A lysine on one of the target's helices stood at the heart of the site, within reach of every binding loop of the starting nanobody. The target was archaeal 30S ribosomal protein S15. All structures and binding effects described here were predicted by a model, and none was measured in a laboratory.

Target sequence: MVKEKPKRTETEEQQAVRKEIRKEWGSMEPKLIEMTHKLEDNGLIENKDFLWIKTRISNLSRHFDKQ

Starting nanobody: EVQLQASGGGLVQAGGSLRLSCAASGRTSRAFITAWFRQAPGKEREFVTAIELDDGDTSYTDSVKGRFTISRDNAKNTVYLEMNSLKPEDTAVYYCATSLSFLASLSVDPDGYNYWGQGTQVTVSS

Structure prediction before any mutation:
């Protein structure tokens, strides 16, 4: 999703921490997606379990991929 | 795998309207974002608009804001693009694409999209 620039009063130090977390999350999120797909593809979870995990990954992204 | 079918293109006069559809099939629960891109002759594919499939959040490139509306019908696994006040510069092949990722930094980049539909031609005459 293309997001508008945040209208926050955060300090420059706080913004630097957000940037670091976004960078780390950018390498982690694809791995979580891949592992979840592998579980479903191999019958180790059902689609309902996949959807549960998908929602958790989305919730993490709201915090870790925040501008 | 997710398969996408884009449709609804055509020839319209400037000021006219079209509605494009992007129907998804296959493992559709894996898709997070559906976007429309367009490509005019001799130009690179450019981002037009996107929608997050689960929460409905949308984004638009500046040149289409107020004229185009993206929407979804999750029960039909279909995303729509309503195009109003069409201009000759909107002439392009329109493609829909899905991303399997929530990362916002990828949403406007064609390389961030995993599955692509065939294009549908939109031609706006003056």
């Amino acid at each position: 999703m293309v997001k508008e620039k945040p209208k926050r009063t955060e300090t420059e130090e706080q913004q630097a921490v957000r940037k670091e977390i976004r960078k780390e999350w950018g390498s982690m999120e694809p791995k979580l997606i891949e592992m979840t797909h592998k579980l479903e593809d191999n019958g180790l979870i059902e689609n309902k379990d996949f959807l549960w995990i998908k929602t958790r990954i989305s919730n993490l992204s709201r915090h870790f991929d925040k501008q | 795998e997710v398969q996408l079918q884009a449709s609804g293109g055509g020839l319209v006069q400037a000021g006219g309207s079209l509605r494009l559809s992007c129907a998804a099939s296959g493992r559709t629960s894996r898709a997070f974002i559906t976007a429309w891109f367009r490509q005019a002759p001799g130009k690179e594919r450019e981002f037009v608009t996107a929608i997050e499939l689960d929460d409905g959040d949308t984004s638009y490139t500046d040149s289409v804001k107020g004229r185009f509306t993206i929407s979804r019908d999750n029960a039909k696994n279909t995303v729509y693009l309503e195009m109003n006040s069409l201009k000759p510069e909107d002439t392009a092949v329109y493609y829909c694409a899905t991303s399997l990722s929530f990362l916002a930094s990828l949403s406007v980049d064609p390389d961030g999209y995993n599955y692509w539909g065939q294009g549908t031609q939109v031609t706006v005459s003056s």

Numbering ran sequentially along each chain, without an antibody scheme. That lysine, target Lys54, lay on a helical surface mixing nonpolar and charged residues. The binder's CDR1 loop reached target Phe50, Glu40 and Asp41, CDR2 reached target Arg62, and CDR3 spanned target Glu29, Ile57 and Asp65. Each mutant was made from the best design so far, the incumbent, and compared with it.

The first mutant, p.Leu100Pro, replaced a CDR3 leucine that rested against target His37. It ranked better and became the incumbent. Pro100 only grazed target Ile33, but contacts appeared elsewhere: binder Ser29 met target Leu51, binder Phe32 met target Phe50, and binder Asp54 hydrogen-bonded to target Thr55. Proline restricts the backbone, so it may have helped by shaping the loop and adjusting how the nanobody sat.

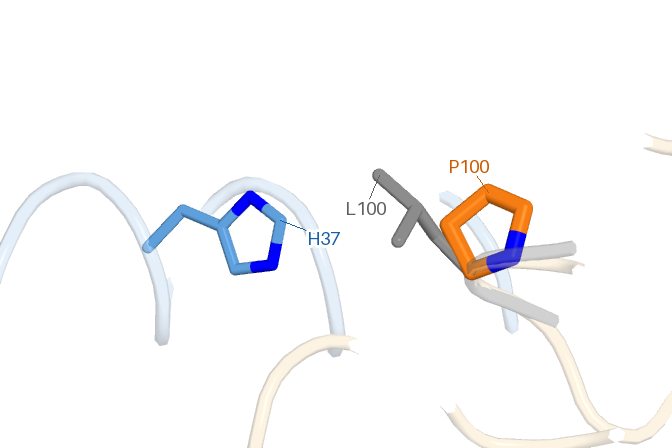
The p.Leu100Pro substitution beside target His37, with the old side chain gray, the new one orange and the target blue. The close-ups each come from a single predicted structure, whose polar contacts are dashed; some don't hold up in repeat predictions, and the text doesn't count them.

In p.Ala104Met, the substitution fell on a CDR3 alanine whose backbone hydrogen-bonded to target Asp65. The ranking was essentially unchanged, and the incumbent stayed. Met104 kept that bond, which needs no particular side chain. Neighboring binder residues gained contacts with Asp65 while packing against target Leu51 and Pro30 was lost, so the changes perhaps cancelled out.

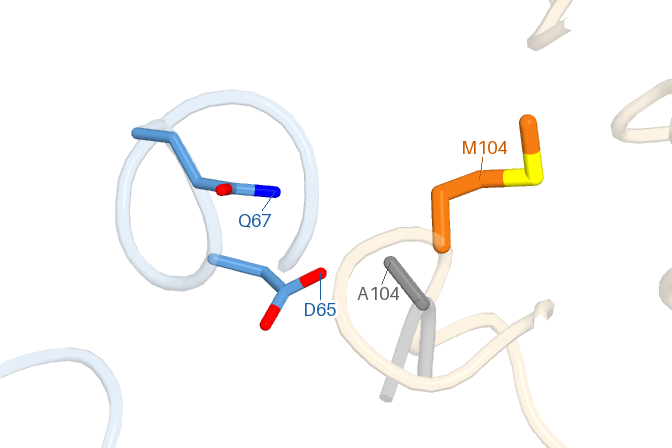
The p.Ala104Met substitution with target Asp65 and Gln67.

The pair p.Ser101Phe/p.Leu103Val altered a CDR3 serine that hydrogen-bonded to target Glu29 and a leucine lying across target Gly26, Glu29 and Pro30. This mutant scored far below the incumbent. The model could not place it reliably, leaving no new contacts to read. Trading a hydroxyl for a bulky ring could have been responsible, as could shortening the leucine.

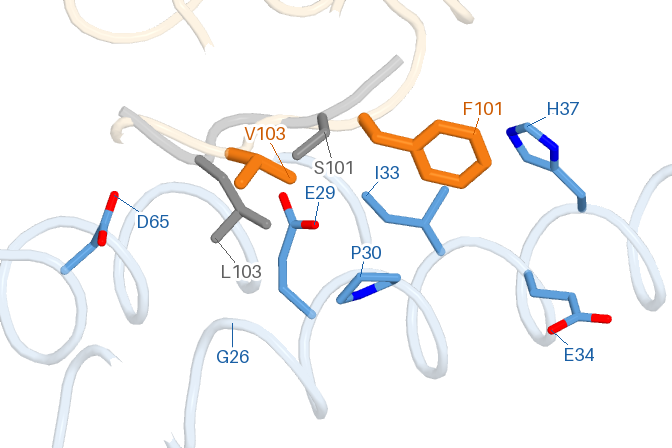
Mutant p.Ser101Phe/p.Leu103Val overlaid on the incumbent's pose, near target Glu29, Pro30 and Ile33.

With p.Ser29Asn, the change moved to CDR1. Binder Ser29 had hydrogen-bonded to target Asn47, nestled against target Phe50 and Leu51, and bonded through its backbone to target Lys54. The modelled interface deteriorated. Asn29 still touched Phe50 but bonded to target Glu40, while binder Arg30 lost its contacts with both and binder Ala31 lost its backbone bond to Lys54. The larger amide apparently unsettled its neighbors, costing more than its new bond repaid.

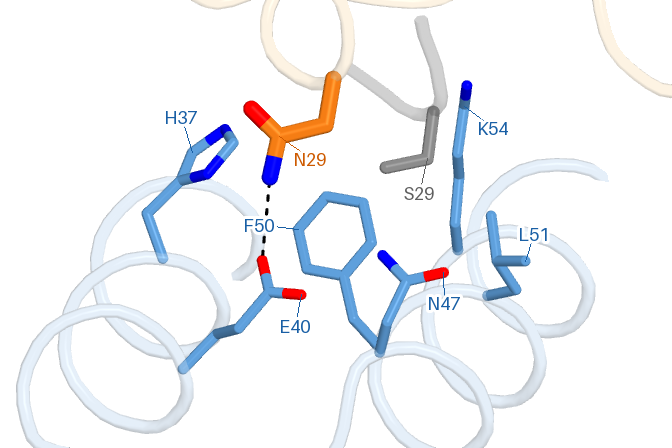
The p.Ser29Asn substitution among target Glu40, Asn47, Phe50 and Lys54.

Mutant p.Ser29Arg/p.Asp54Tyr changed the same serine together with CDR2 Asp54, which bonded to target Thr55 and leaned on target Ser58. It was expected to be a much weaker binder, and no dependable binding arrangement emerged. Both substitutions put large side chains where short polar ones had fitted, so crowding was plausible at either site.

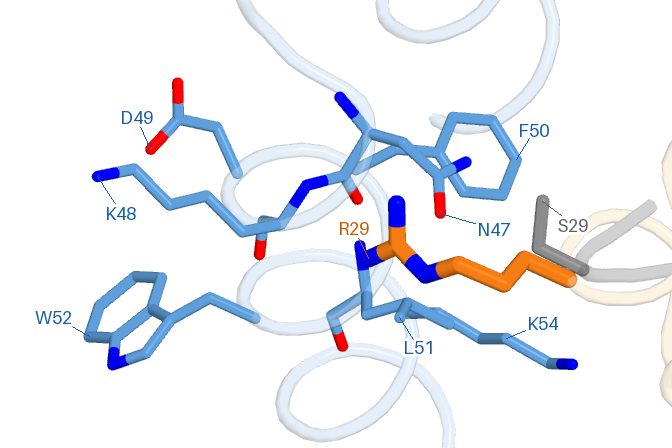
The p.Ser29Arg substitution overlaid on the incumbent's pose, near target Asn47, Phe50, Leu51 and Lys54.

Next, p.Leu103Asp put a carboxylate in place of the leucine covering target Gly26, Glu29 and Pro30. The predicted effect was strongly negative, and the nanobody's position became uncertain. Aspartate offers little nonpolar surface and would have brought a negative charge close to Glu29, probably combining lost packing with repulsion.

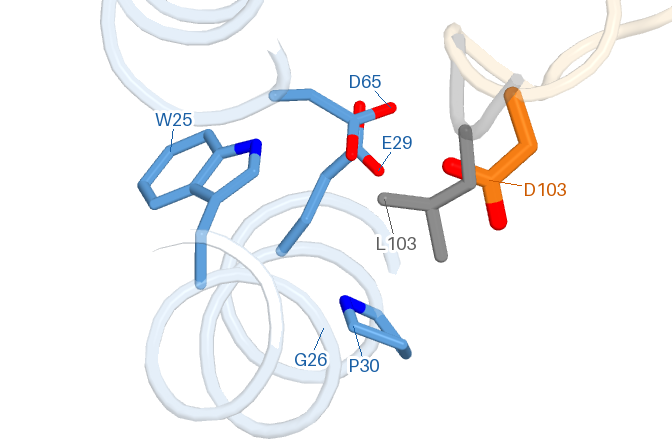
The p.Leu103Asp substitution with target Trp25, Gly26, Glu29 and Pro30.

In p.Ser29Met/p.Phe102Leu, the serine beside target Asn47 changed along with CDR3 Phe102, whose ring lay against target Lys54, Ile57 and Ser58 and whose backbone bonded to target Glu29. The mutant ranked far worse and yielded no trustworthy complex. Methionine may have been too long, or leucine a poor replacement for a broad, flat ring; the two effects could not be separated.

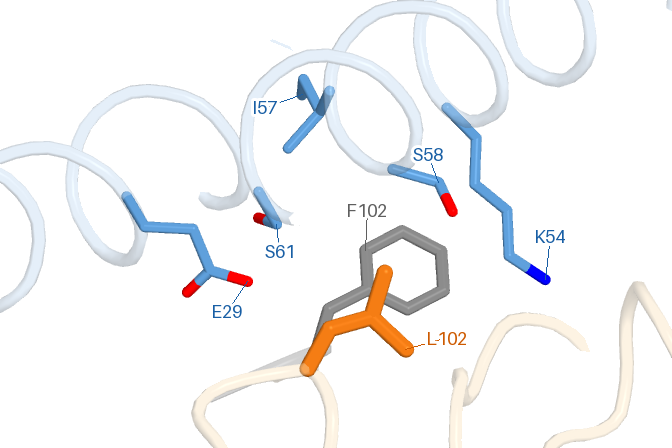
The p.Phe102Leu substitution facing target Lys54, Ile57 and Ser58.

Two side chains shrank in p.Ser29Gly/p.Leu103Val: the serine touching target Asn47, Phe50 and Leu51, and the leucine over target Gly26, Glu29 and Pro30. The modelled interface deteriorated sharply. Gly29 retained only the backbone bond to target Lys54, and Val103 reached only Glu29. Binder Asp55 gained packing against target Arg62, but this seemingly could not offset thinner contact in both altered loops.

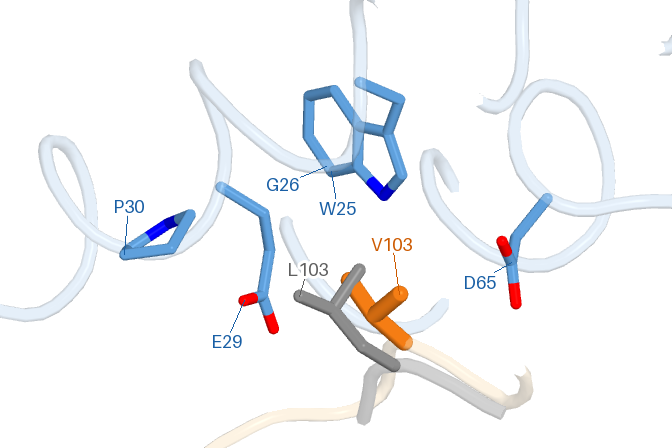
The p.Leu103Val substitution beside target Gly26, Glu29 and Pro30.

Mutant p.Phe102Ile/p.Leu103Ala changed adjacent CDR3 residues, the ring against target Lys54, Ile57 and Ser58 and the leucine by target Pro30. It scored well below the incumbent, with no reliable placement. Both replacements were nonpolar but smaller, suggesting that this stretch needed size and shape as well as hydrophobicity.

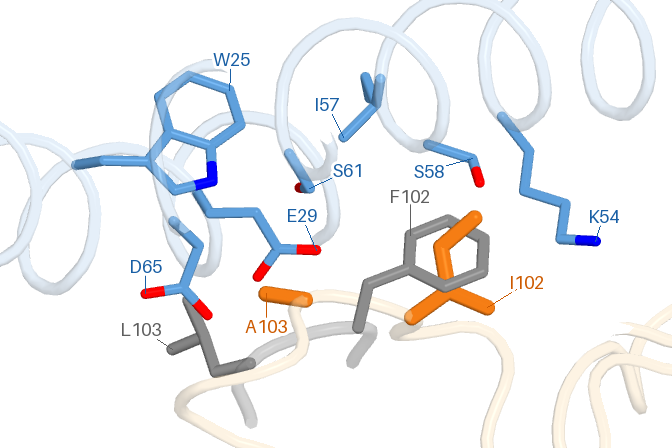
Mutant p.Phe102Ile/p.Leu103Ala with target Trp25, Glu29, Lys54 and Ile57.

The CDR2 substitution p.Glu52Val removed a glutamate that, in the incumbent, hydrogen-bonded to target Ser58. Much weaker binding was predicted, and the model settled on no convincing arrangement. Valine's side chain cannot make that bond, and its branching might also have disturbed the loop, although the lost contact alone hardly explained so large a drop.

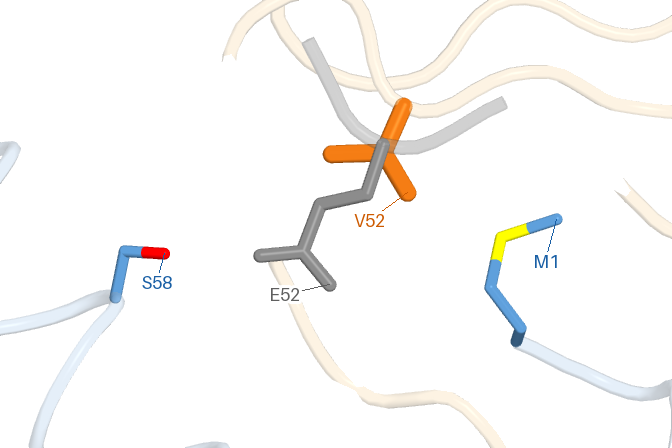
The p.Glu52Val substitution with target Met1 and Ser58.

Nearby, p.Asp54Ser shortened the binder residue that bonded to target Thr55 and touched target Ser58. This mutant ranked far worse and could not be positioned with confidence. Serine can form hydrogen bonds too, but it may have lacked the reach to make them here.

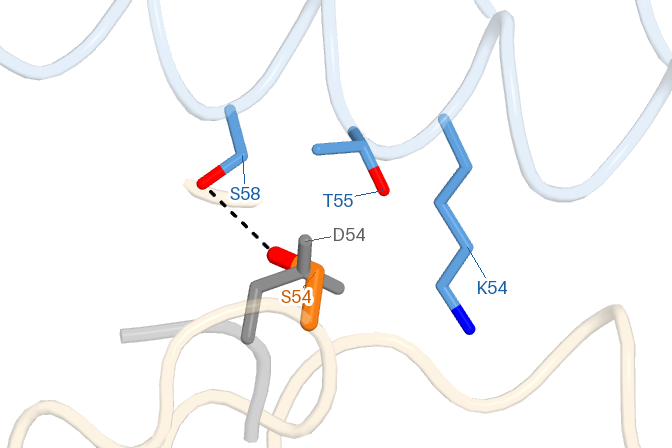
The p.Asp54Ser substitution opposite target Lys54, Thr55 and Ser58.

An aromatic ring arrived with p.Ser29Phe, replacing the serine that bonded to target Asn47 beside target Phe50 and Leu51. The predicted effect was heavily negative, with the binding geometry left unresolved. Nonpolar neighbors do not guarantee free space, and the ring probably lacked room while also forfeiting the hydroxyl's bond.

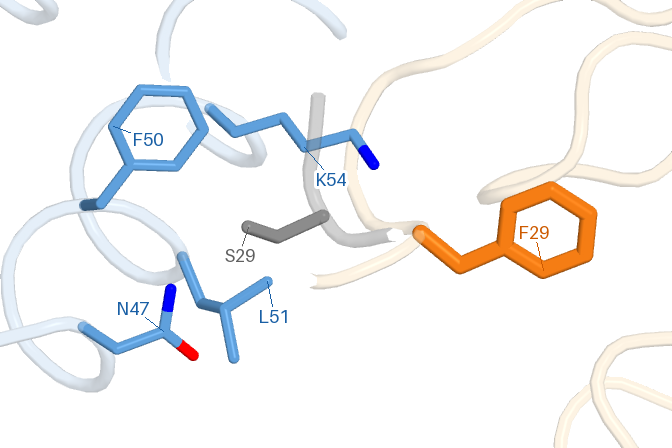
The p.Ser29Phe substitution overlaid on the incumbent's pose, with target Asn47, Phe50 and Leu51.

Mutant p.Arg27Lys/p.Asp54Gln exchanged a CDR1 arginine, salt-bridged to target Asp41, and the CDR2 aspartate contacting target Thr55 and Ser58. It scored above the incumbent, and both substitutions were carried forward alongside Pro100. Lys27 preserved the salt bridge, while Gln54 kept the aspartate's contacts and added packing against target Lys54. Glutamine's longer polar side chain may have fitted the helix more closely, but neither substitution was tested alone.

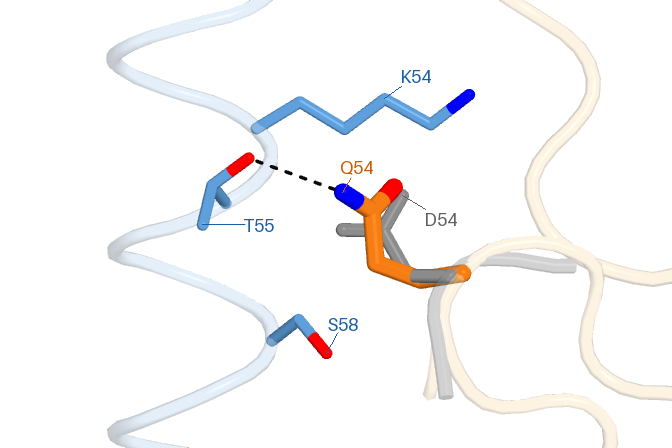
The p.Asp54Gln substitution opposite target Lys54, Thr55 and Ser58.

In p.Ser101Thr/p.Leu103Phe, two CDR3 residues grew: the serine bonded to target Glu29 and the leucine over target Gly26, Glu29 and Pro30. Against the new incumbent, the mutant ranked far worse. Thr101 touched target Ile33 but lacked the Glu29 bond despite its hydroxyl. Phe103 gained target Trp25 and Asp65 while leaving Pro30, and binder Phe32 lost target Phe50. The added contacts were apparently worth less than those displaced.

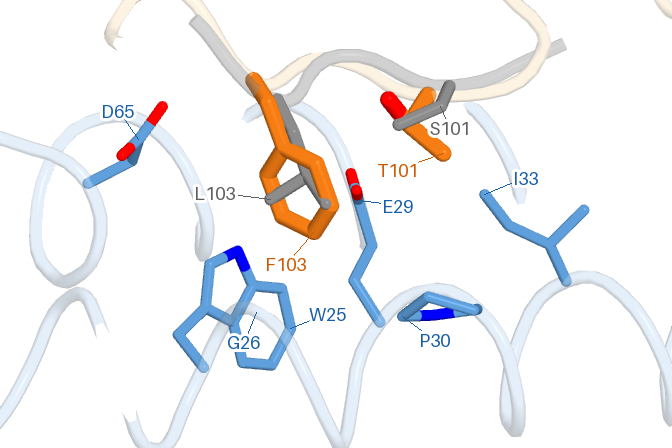
Mutant p.Ser101Thr/p.Leu103Phe among target Trp25, Glu29, Pro30, Ile33 and Asp65.

The pair p.Arg30Ile/p.Gln54Asp replaced a CDR1 arginine that lay against target His37 and Phe50 and formed salt bridges with target Glu40 and Asp41, plus the glutamine contacting target Lys54, Thr55 and Ser58. The result was expected to be a far weaker binder, and its placement was unreliable. Earlier incumbents had tolerated Asp54, making the loss of arginine's charge and reach the likelier cause, though this was not isolated.

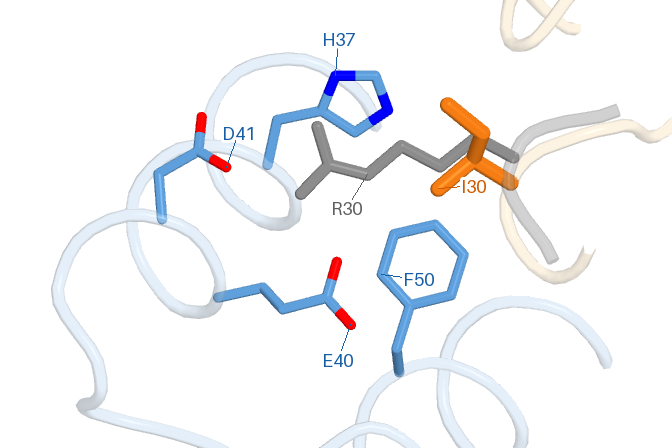
The p.Arg30Ile substitution overlaid on the incumbent's pose, with target His37, Glu40, Asp41 and Phe50.

With p.Asp55His/p.Phe102Asn, the changes fell on the CDR2 aspartate paired with target Arg62 and the ring resting on target Lys54, Ile57 and Ser58. The modelled interface deteriorated greatly. His55 touched Ser58 and Arg62 and bonded to target Asn59, while binder Asp57 took over the salt bridge. Asn102 kept the backbone bond to target Glu29, bonded to Ser58 and touched target Ser61, but left Lys54 and Ile57. Binder Phe32 traded target Phe50 for Ile57. New polar contacts may have compensated poorly for aromatic packing, though either substitution could have contributed.

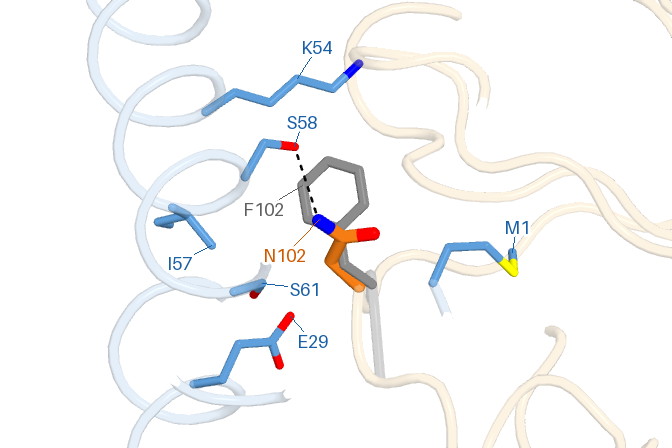
The p.Phe102Asn substitution with target Glu29, Lys54, Ile57, Ser58 and Ser61.

Mutant p.Ser101Gly removed the small side chain that hydrogen-bonded to target Glu29. It scored far below the incumbent, and no credible complex was obtained. Glycine has no hydroxyl and makes the backbone more flexible, so CDR3 may have lost both an anchor and some of its shape.

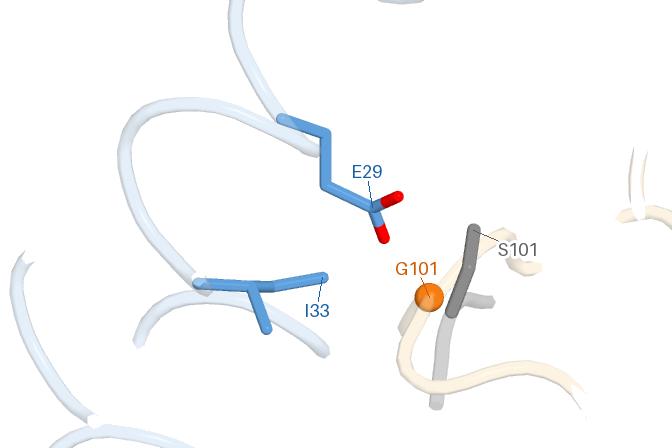
The p.Ser101Gly substitution beside target Glu29 and Ile33.

In p.Ser101Leu, the same partner of target Glu29 became larger and nonpolar. The predicted effect was severely negative, and the binding position was again in doubt. Leucine's side chain cannot donate a hydrogen bond. Together with the glycine mutant and the paired mutants carrying threonine or phenylalanine, this suggested a need for a small, precisely placed hydroxyl.

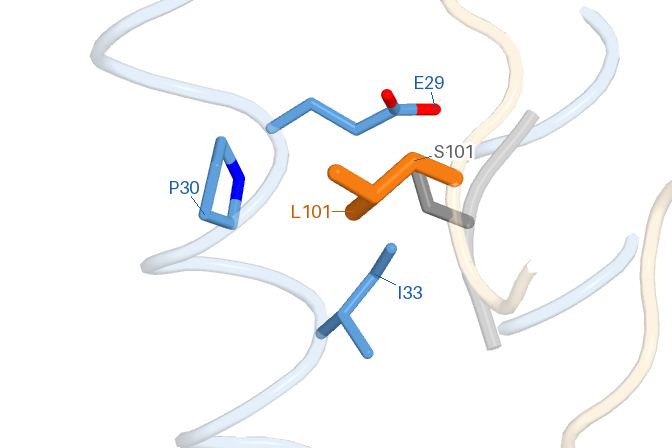
The p.Ser101Leu substitution beside target Glu29, Pro30 and Ile33.

The best design overall was p.Arg27Lys/p.Asp54Gln/p.Leu100Pro. It ranked far better than the starting nanobody, and its interface was predicted with confidence, although binder Glu1 sat near the like-charged target Asp41.

Final nanobody: EVQLQASGGGLVQAGGSLRLSCAASGKTSRAFITAWFRQAPGKEREFVTAIELQDGDTSYTDSVKGRFTISRDNAKNTVYLEMNSLKPEDTAVYYCATSPSFLASLSVDPDGYNYWGQGTQVTVSS

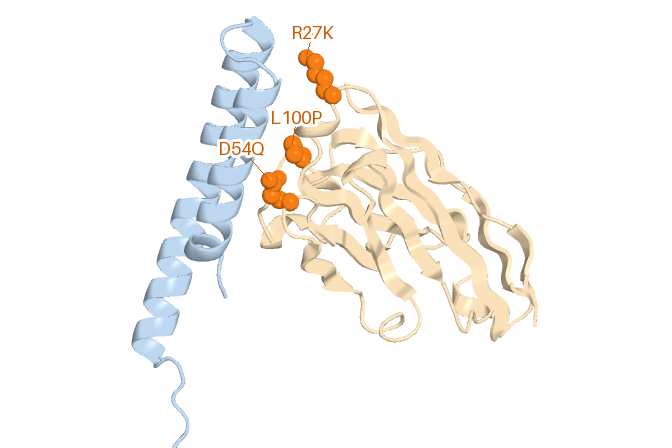
The whole final complex, with the target pale blue, the binder pale orange and the side chains changed by p.Arg27Lys/p.Asp54Gln/p.Leu100Pro as orange spheres.

For this target, the predictions favored a CDR3 with serine at 101 to hydrogen-bond to target Glu29, an aromatic ring at 102 against target Lys54, Ile57 and Ser58, and leucine at 103 across target Gly26 and Pro30. The evidence for the ring came only from paired substitutions. Proline at 100 seemed to help indirectly, while position 104 contributed through its backbone and accepted methionine.

In CDR1, the favored pattern was positive charge at 27 and 30 facing the target's Glu40 and Asp41 patch, a compact serine at 29 beside target Asn47, and the never-varied binder Phe32 against target Ile33, Phe50 and Lys54. In CDR2, it was glutamate at 52, a polar side chain at 54 long enough to reach target Thr55 and, less certainly, an acid at 55 opposite target Arg62. The predictions argued against added bulk at binder positions 29 and 101, negative charge at 103, smaller side chains at 102 and 103, and giving up established hydrogen bonds or packing for new contacts elsewhere.